The target was a DUF5655 domain-containing protein.

Target sequence: MNLQASGAADCVEARWQRLPTTWRLMHERGGSPVLSRGVLALIEAASAEPSLRRLYPFTTRFTLWFSARTSHPFEVVAPAVEPLPGGRFQVLSPTRKRVIGEADTARAAVALVVAGLAQAPYSDPDSDPDADSDPDA

Starting nanobody, numbered sequentially along the chain: QVQLAETGGGLVQPGGARTLSCAASESISNLIIVGWYRQAPGKPRELVAEILDSGSIKYGDSLKGRFTISRDNAANTVNLQMNNLAPEDTALYYCNAEQLVDDREYQYWGQGTQVTVSS

A model of the two together, with the target as the first chain:
Amino acid sequence: MNLQASGAADCVEARWQRLPTTWRLMHERGGSPVLSRGVLALIEAASAEPSLRRLYPFTTRFTLWFSARTSHPFEVVAPAVEPLPGGRFQVLSPTRKRVIGEADTARAAVALVVAGLAQAPYSDPDSDPDADSDPDA
Amino acid sequence: QVQLAETGGGLVQPGGARTLSCAASESISNLIIVGWYRQAPGKPRELVAEILDSGSIKYGDSLKGRFTISRDNAANTVNLQMNNLAPEDTALYYCNAEQLVDDREYQYWGQGTQVTVSS
């Protein structure tokens, strides 16, 4: 009997179940079908990666982020990833200040996110104290 | 900040019916998705039903048409009609909502209401 608000891991699973519904809606309604389809593809590819599945996924605009926390303020702990207008994908440092790589497919982009997570000890360039990081969780 | 409050839980006999209601502190017309999840002891939280602001509905795979979700914009509630309840439906039922503000998404959870189906 330990379900009081402390269901963080269960909130993560519920989030992974909900997020595709959100982005199918965004795709159906939006004026940016390439970008919204790209985000949906990223969510689907990322949901298949065990190391990312344990993290809380959230989006700002068309950028997919991965947080160690399930509520604001979020704690971004992996590279972020977003589609580009041309149908490719861009992988960004957790502070969004640097491009880590680009890829032709969502799966390839997510592979770069996973590789970056495995190599992501804290990094001073991404933690510059004067930078205004978005996402503000 | 949207607050969600569930009502309607309790003890029910197998084969029985129950309606859960979720009241929102702000207009549910501003929420792009509202829905119900449940969590039985020792199991992960799973989708029961969700309804989009368009009226489109998705049900969890295990429910087989026994549950019906509806939204009542005038009453500002999201309701879950549960029929033919069985012991495996025993769970804490949570209301959930999602709001999109300036291309940022926000999720809100209720505290949950217990439904117990005694065998």
């Amino acid at each position: 009997m330990n379900l009081q608000a402390s269901g963080a891991a269960d909130c993560v699973e519920a989030r992974w179940q909900r997020l595709p519904t959100t982005w199918r809606l965004m795709h159906e309604r939006g004026g940016s079908p390439v970008l919204s389809r790209g985000v949906l593809a990223l969510i689907e590819a990322a949901s298949a990666e065990p190391s990312l599945r344990r993290l809380y996924p959230f989006t700002t605009r068309f950028t997919l982020w991965f947080s160690a926390r399930t509520s604001h303020p979020f704690e971004v702990v992996a590279p972020a990833v977003e589609p580009l207008p041309g149908g490719r994908f861009q992988v960004l440092s957790p502070t969004r200040k640097r491009v880590i790589g680009e890829a032709d497919t969502a799966r390839a982009a997510v592979a770069l996110v996973v590789a970056g997570l495995a190599q992501a000890p804290y990094s001073d360039p991404d933690s510059d104290p004067d930078a205004d990081s978005d996402p503000d969780a | 900040q949207v607050q969600l409050a569930e009502t309607g839980g309790g003890l029910v006999q197998p084969g029985g019916a129950r309606t859960l209601s979720c009241a929102a502190s702000e207009s549910i017309s501003n929420l792009i998705i509202v829905g119900w999840y449940r969590q039985a002891p020792g199991k992960p939280r799973e989708l029961v039903a969700e309804i989009l602001d368009s009226g489109s509905i998705k049900y969890g795979d295990s429910l087989k048409g026994r549950f019906t979700i509806s939204r009542d914009n005038a009453a500002n509630t999201v309701n879950l009609q549960m029929n033919n309840l069985a012991p495996e439906d025993t769970a804490l039922y949570y209301c959930n909502a999602e709001q999109l503000v300036d291309d940022r998404e926000y999720q809100y959870w209720g505290q949950g209401t217990q439904v117990t189906v005694s065998s």

All structures and binding effects described here were predicted by computation, and none was measured.

The first design combined I33L in CDR1 with E98K in CDR3 and scored below the starting nanobody. It reshaped a hydrophobic side chain and reversed a charge, but neither nanobody could be placed reliably on the target, so no contacts explained the result.

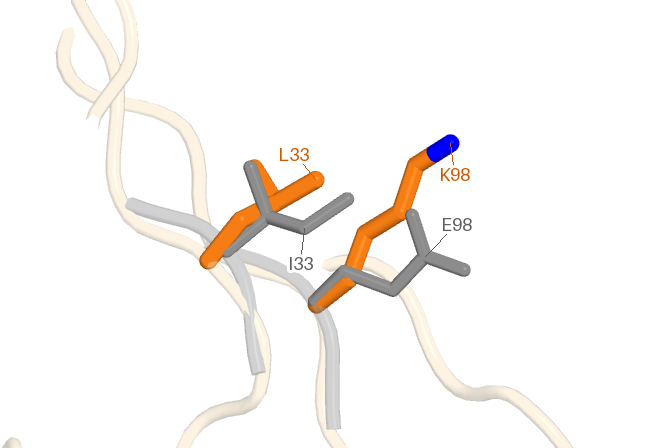
E98K and I33L, with old side chains gray and new ones orange; target residues, blue in close-ups, are too distant to appear here. These views use one predicted model apiece and draw its polar contacts as dashes; the text counts only contacts that most of the models share.

With I33V, G35K and L52A, predicted affinity decreased, and the starting sequence remained the incumbent. Shrinking two hydrophobic side chains and putting lysine in place of glycine still gave no dependable binding geometry.

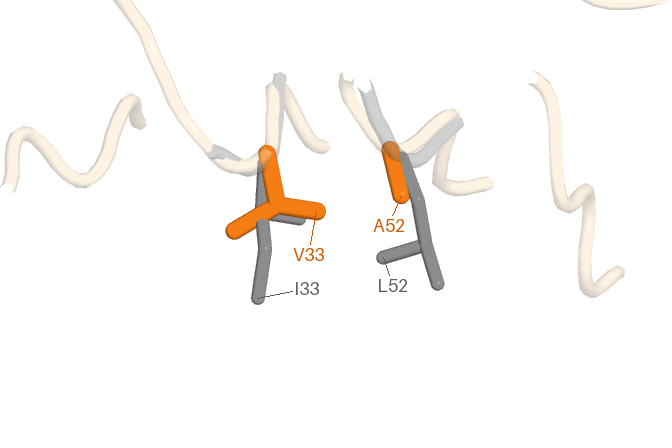
I33V and L52A, with no target residue near enough to draw.

I32V alone scored above the start and became the incumbent. The nanobody now had a defined pose, with Val32 of CDR1 resting against Leu25 on a target helix. Valine is one carbon smaller than isoleucine and may have fitted this hydrophobic spot more easily.

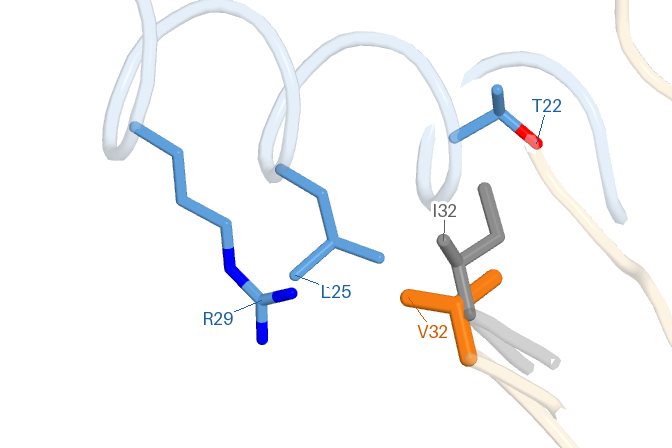
I32V beside target Thr22, Leu25 and Arg29.

Adding I57T, R104D and Q107S increased predicted affinity, and all three were carried forward. In CDR3, Arg104 had only grazed target Thr60, whereas Asp104 hydrogen-bonded to the backbone of target Arg61. Binder position 57 made no lasting contact before or after, and position 107 stayed marginal. Elsewhere, binder Glu98 gained a salt bridge to target Arg15, and binder Leu100 and Asp103 settled against target Leu25 and Phe62, respectively. Hydrogen bonds to target Gln17 and Thr21 were lost, as was packing against Thr22. An acid plausibly suited this arginine-rich surface better than another arginine, although R104D was not tested alone.

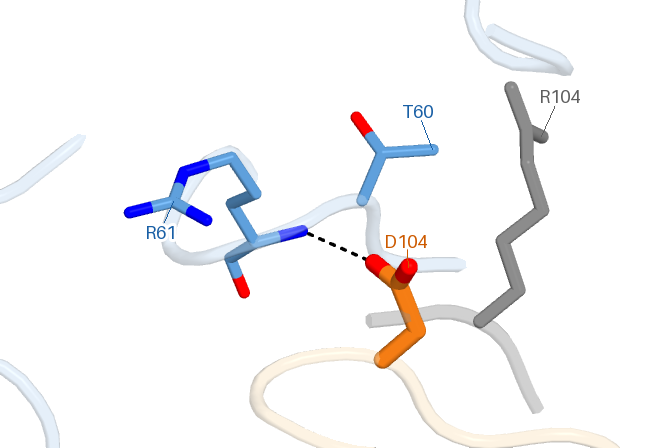
R104D with target Thr60 and Arg61.

The design carrying E98P and L100I scored far below the incumbent. Binder Glu98 had formed salt bridges with target Arg15 and Arg18 and a hydrogen bond with Thr22, while proline, uncharged and restrictive to the backbone, held no stable contact. The nanobody bound differently, with Ile100 against target Phe58 and Phe74, whereas Leu100 had met Leu25 and Met26. Losing the acid may have released CDR3 from its site.

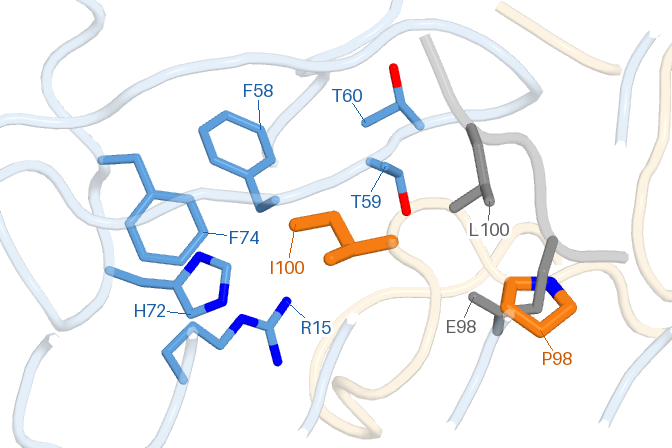
L100I and E98P, with the old binder overlaid on the new pose, near target Arg15, Phe58 and Phe74.

Predicted affinity decreased sharply with I33E. Binder Ile33 had lain against target Arg18, Thr21 and Leu25, and with glutamate there the pose became uncertain. Despite the nearby arginine, this spot appeared to need nonpolar packing more than an opposite charge.

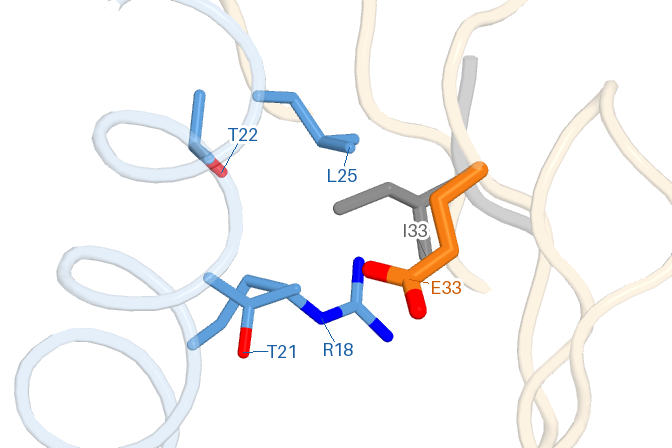
I33E overlaid on the earlier pose, with target Arg18, Thr21, Thr22 and Leu25.

D102L with E105D also scored far below the incumbent. Binder Asp102 had brushed target Met26, and leucine found no steady partner. Asp105 kept the salt bridge to target Arg15 and the hydrogen bonds to Thr59, but lacked the longer glutamate's packing against Thr22. Binder Asp104 gained contact with target Thr60, while binder Glu98 lost its bridge to target Arg18 and binder Leu100 left target Leu25. The shorter acid may have kept its polar partners at the expense of the rest of the loop.

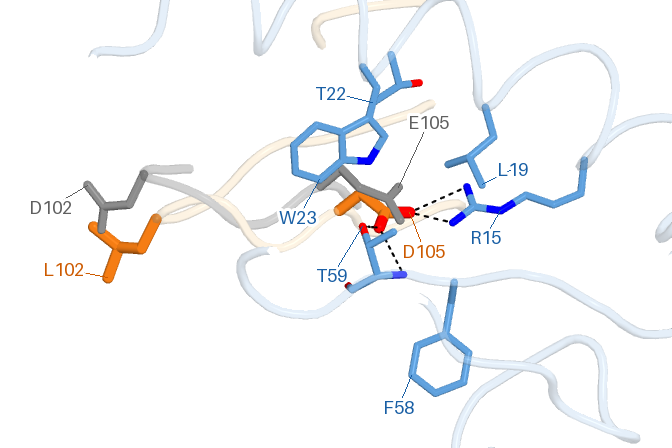
E105D and D102L with target Arg15, Thr22 and Thr59.

Together, I33A, D53N and D104R greatly decreased predicted affinity and left no reliable pose. Alanine removed most of the side chain that had covered target Arg18, Thr21 and Leu25. Asparagine neutralized the CDR2 acid paired with target Arg29, and arginine returned a positive charge to the position near target Arg61. Any of these could have contributed.

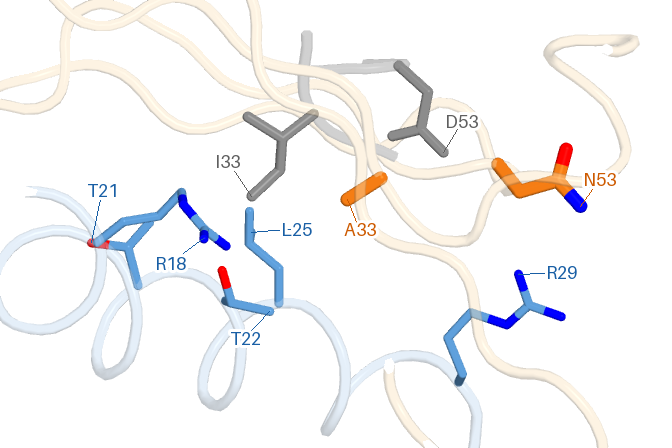
I33A and D53N near target Arg18, Thr21, Leu25 and Arg29.

A design with G35D, D103V and E105D scored far below the incumbent and could not be positioned with confidence. Binder Gly35 had been just within reach of target Arg18, perhaps leaving little room for a side chain. Binder Asp103 had leaned on target Arg61 and Phe62 and formed a salt bridge with that arginine, which valine cannot do. These effects could not be separated from the shortening of binder Glu105.

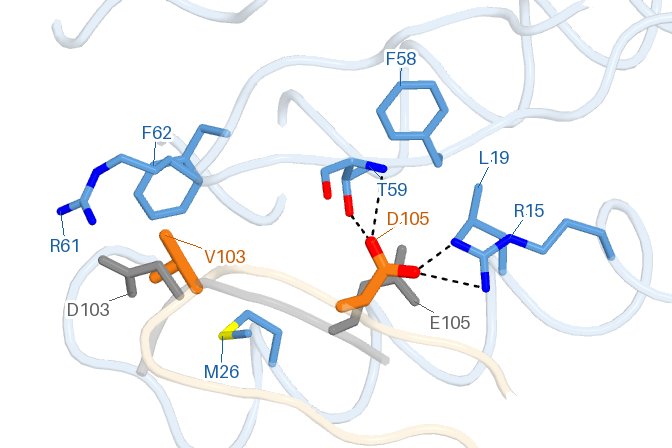
E105D and D103V with target Arg15, Thr59, Arg61 and Phe62.

The single replacement N96R caused a large decrease in predicted affinity. Binder Asn96 had hydrogen-bonded to target Arg18, and no trustworthy pose survived the change. A long, positive side chain probably both crowded and repelled that arginine.

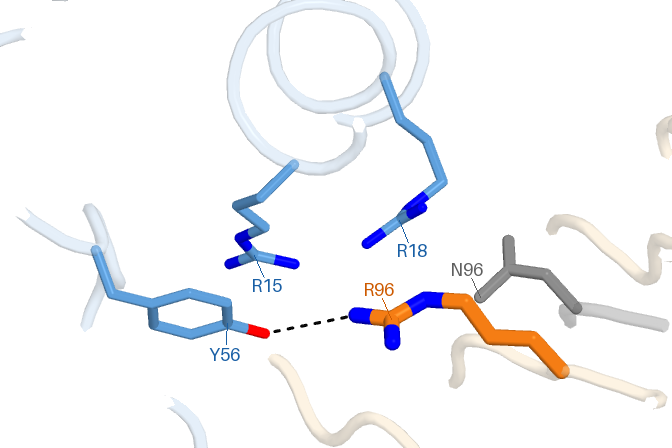
N96R near target Arg15, Arg18 and Tyr56.

Pairing D104Y with E105D gave a design that scored far below the incumbent, with its placement unresolved. The original acids had held the target backbone at Arg61 and Thr59, respectively. A bulky ring next to a shortened side chain may have disrupted that hold.

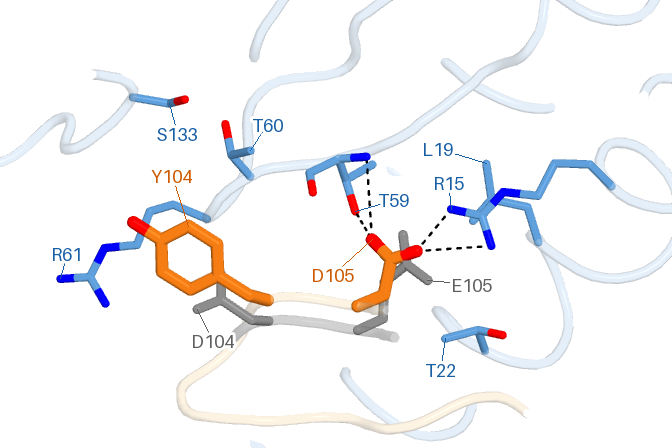
E105D and D104Y with target Arg15, Thr59, Thr60 and Arg61.

I33Q decreased predicted affinity steeply, and the pose was no longer well defined. Glutamine resembles glutamate without the charge, so charge alone was unlikely to explain the I33E result. Both pointed to the loss of isoleucine's branched, nonpolar fit against target Arg18, Thr21 and Leu25.

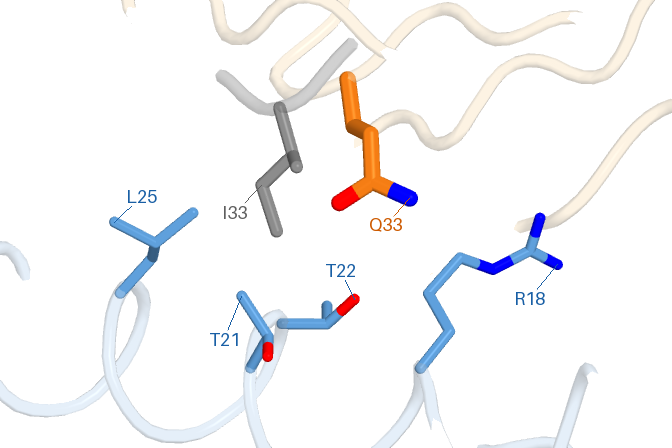
I33Q among target Arg18, Thr21, Thr22 and Leu25.

In CDR2, E50L scored far below the incumbent. Binder Glu50 had formed a salt bridge with target Arg18; leucine instead rested on target Thr21, and the nanobody shifted. Binder Ile33 and Tyr37 lost their packing and hydrogen bond, respectively, with that arginine, and binder Gln39 lost its hydrogen bond to target Asp10. Binder Lys58 also came close to the like-charged target Arg24. New contacts from binder Arg45 to target Cys11 and binder Ser107 to target Arg18 evidently did not compensate, suggesting that Glu50 helped align the wider interface.

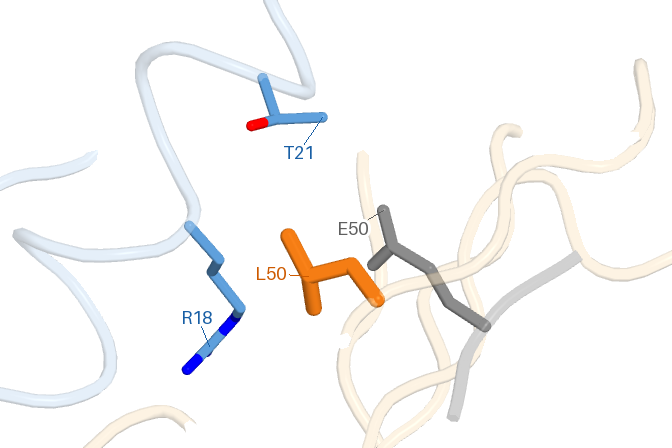
E50L with target Arg18 and Thr21.

Predicted affinity decreased greatly under L52Y, E98G and E105D, and no credible pose emerged. Tyrosine enlarged a residue that had fitted against target Leu25, glycine removed the acid bridging target Arg15 and Arg18, and aspartate shortened the side chain reaching target Thr59. Their individual costs were unknown.

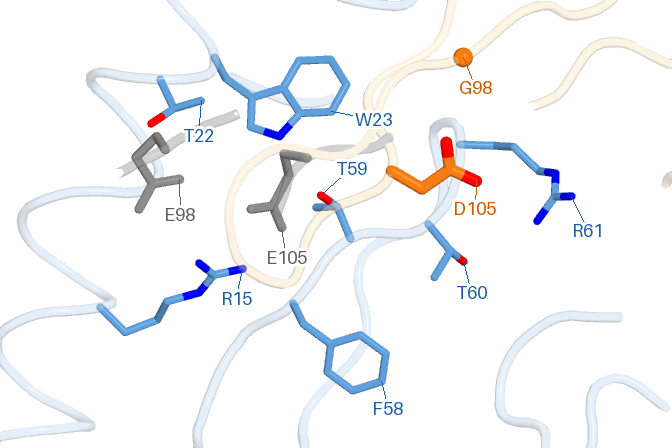
E105D and E98G near target Arg15, Thr22 and Thr59.

The combination of I33V, D102E and D104L scored far below the incumbent and likewise lacked a clear binding mode. Valine trimmed the side chain lying on the target helix, and leucine removed the carboxylate from the residue bonded to the backbone of target Arg61. Binder Asp102 had only skimmed target Met26, so its contacts offered little explanation.

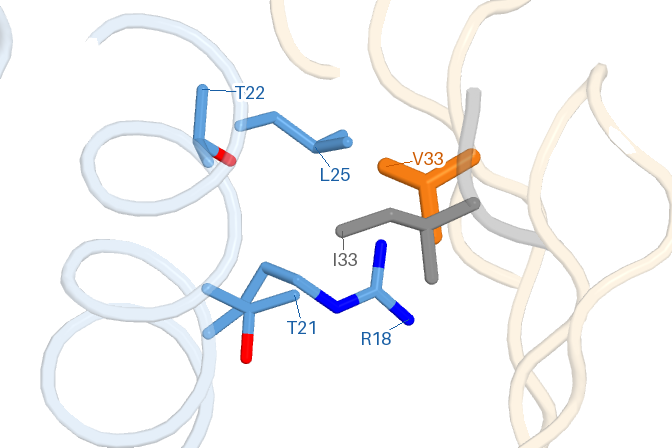
I33V beside target Arg18, Thr21, Thr22 and Leu25.

D102G with S107N scored above the incumbent and took its place. Gly102, like the aspartate before it, touched target Met26 only lightly. Asn107 added faint contacts with target Arg18 and Tyr56 to the one serine had made with Arg15, and the packing of binder Glu98 moved from target Arg18 to Thr22. These small differences did not clearly explain the gain, although glycine may have eased the CDR3 turn.

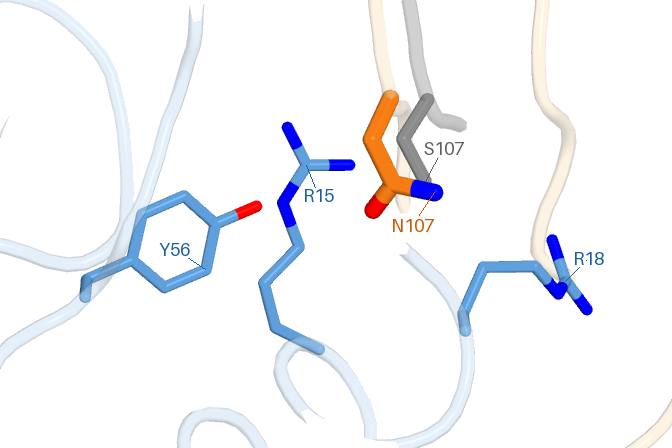
S107N with target Arg15, Arg18 and Tyr56.

G102D and E105T together decreased predicted affinity. Binder Thr105 kept a hydrogen bond to target Thr59 and nestled against Thr22, Trp23 and Met26, but gave up the salt bridge to target Arg15 and the bond to the Thr59 backbone. The restored Asp102 remained peripheral. Either the lost polar contacts or the loss of glycine could have been responsible.

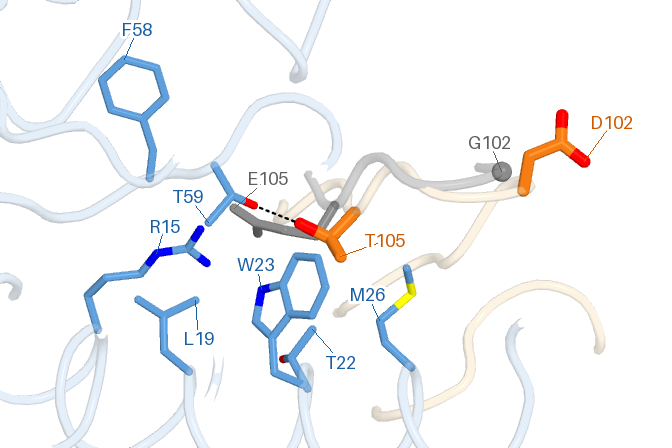
E105T and G102D with target Arg15, Thr22, Trp23, Met26 and Thr59.

With V32A and G102F, the design scored far below the incumbent. Binder Val32 had packed against target Leu25, whereas alanine scarcely reached Leu25 and Arg29. Phenylalanine, for all its size, only grazed target Met26, as glycine had. Lost hydrophobic contact and a less flexible CDR3 were both plausible causes.

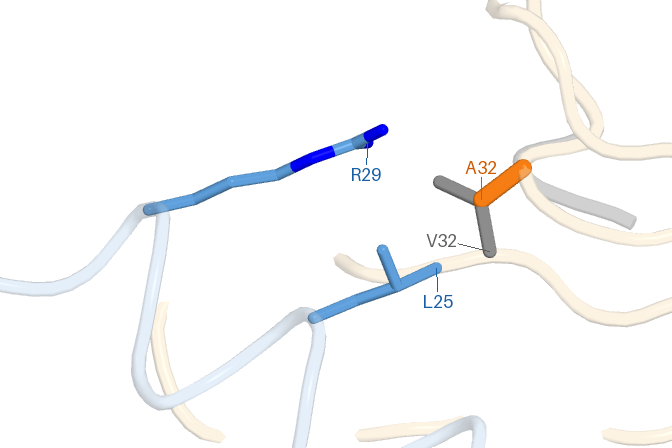
V32A near target Leu25 and Arg29.

The best design overall carried I32V, I57T, D102G, R104D and Q107N. It scored far above the starting nanobody, and its interface was predicted with moderate confidence.

Final sequence: QVQLAETGGGLVQPGGARTLSCAASESISNLVIVGWYRQAPGKPRELVAEILDSGSTKYGDSLKGRFTISRDNAANTVNLQMNNLAPEDTALYYCNAEQLVGDDEYNYWGQGTQVTVSS

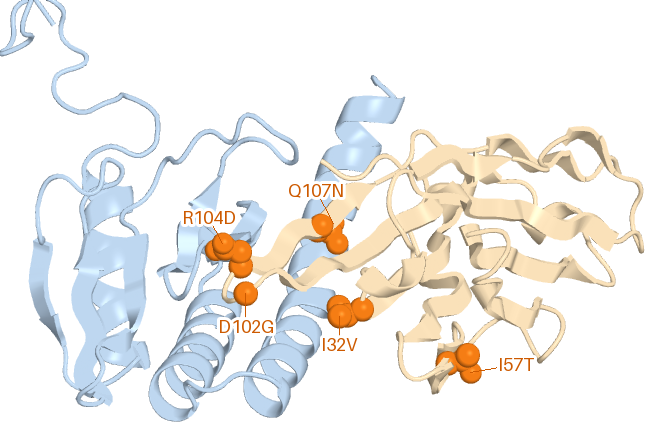
The whole final complex, with the target pale blue, the binder pale orange and side chains that differ from the start shown as orange spheres.

The predictions favored a binder that met this target's arginines with acids. Binder Glu50 and Glu98 paired with target Arg18, binder Glu98 and Glu105 with target Arg15, binder Asp53 with target Arg29, and binder Asp103 with target Arg61. Binder Tyr37 and Asn96 added neutral hydrogen bonds to target Arg18, while binder Asp104 and Glu105 held the target backbone at Arg61 and Thr59. Beside this polar network, medium-sized aliphatic side chains were preferred: binder Val32 and Ile33 around target Leu25, and binder Leu100 on target Met26. Framework Gln39, Arg45 and Trp109 covered target Asp10, Cys11 and Ala14, but were never varied. At the edge of the interface, binder Gly102 and Asn107 were favored as a pair.

The clearest things to avoid, each predicted from single replacements, were a polar side chain at binder position 33, leucine in place of Glu50 and arginine at position 96. Designs that shortened binder Glu105 to aspartate, replaced Glu98 or Asp104, or cut Val32 to alanine also scored below the incumbent, though always with other replacements that could have shared the cost.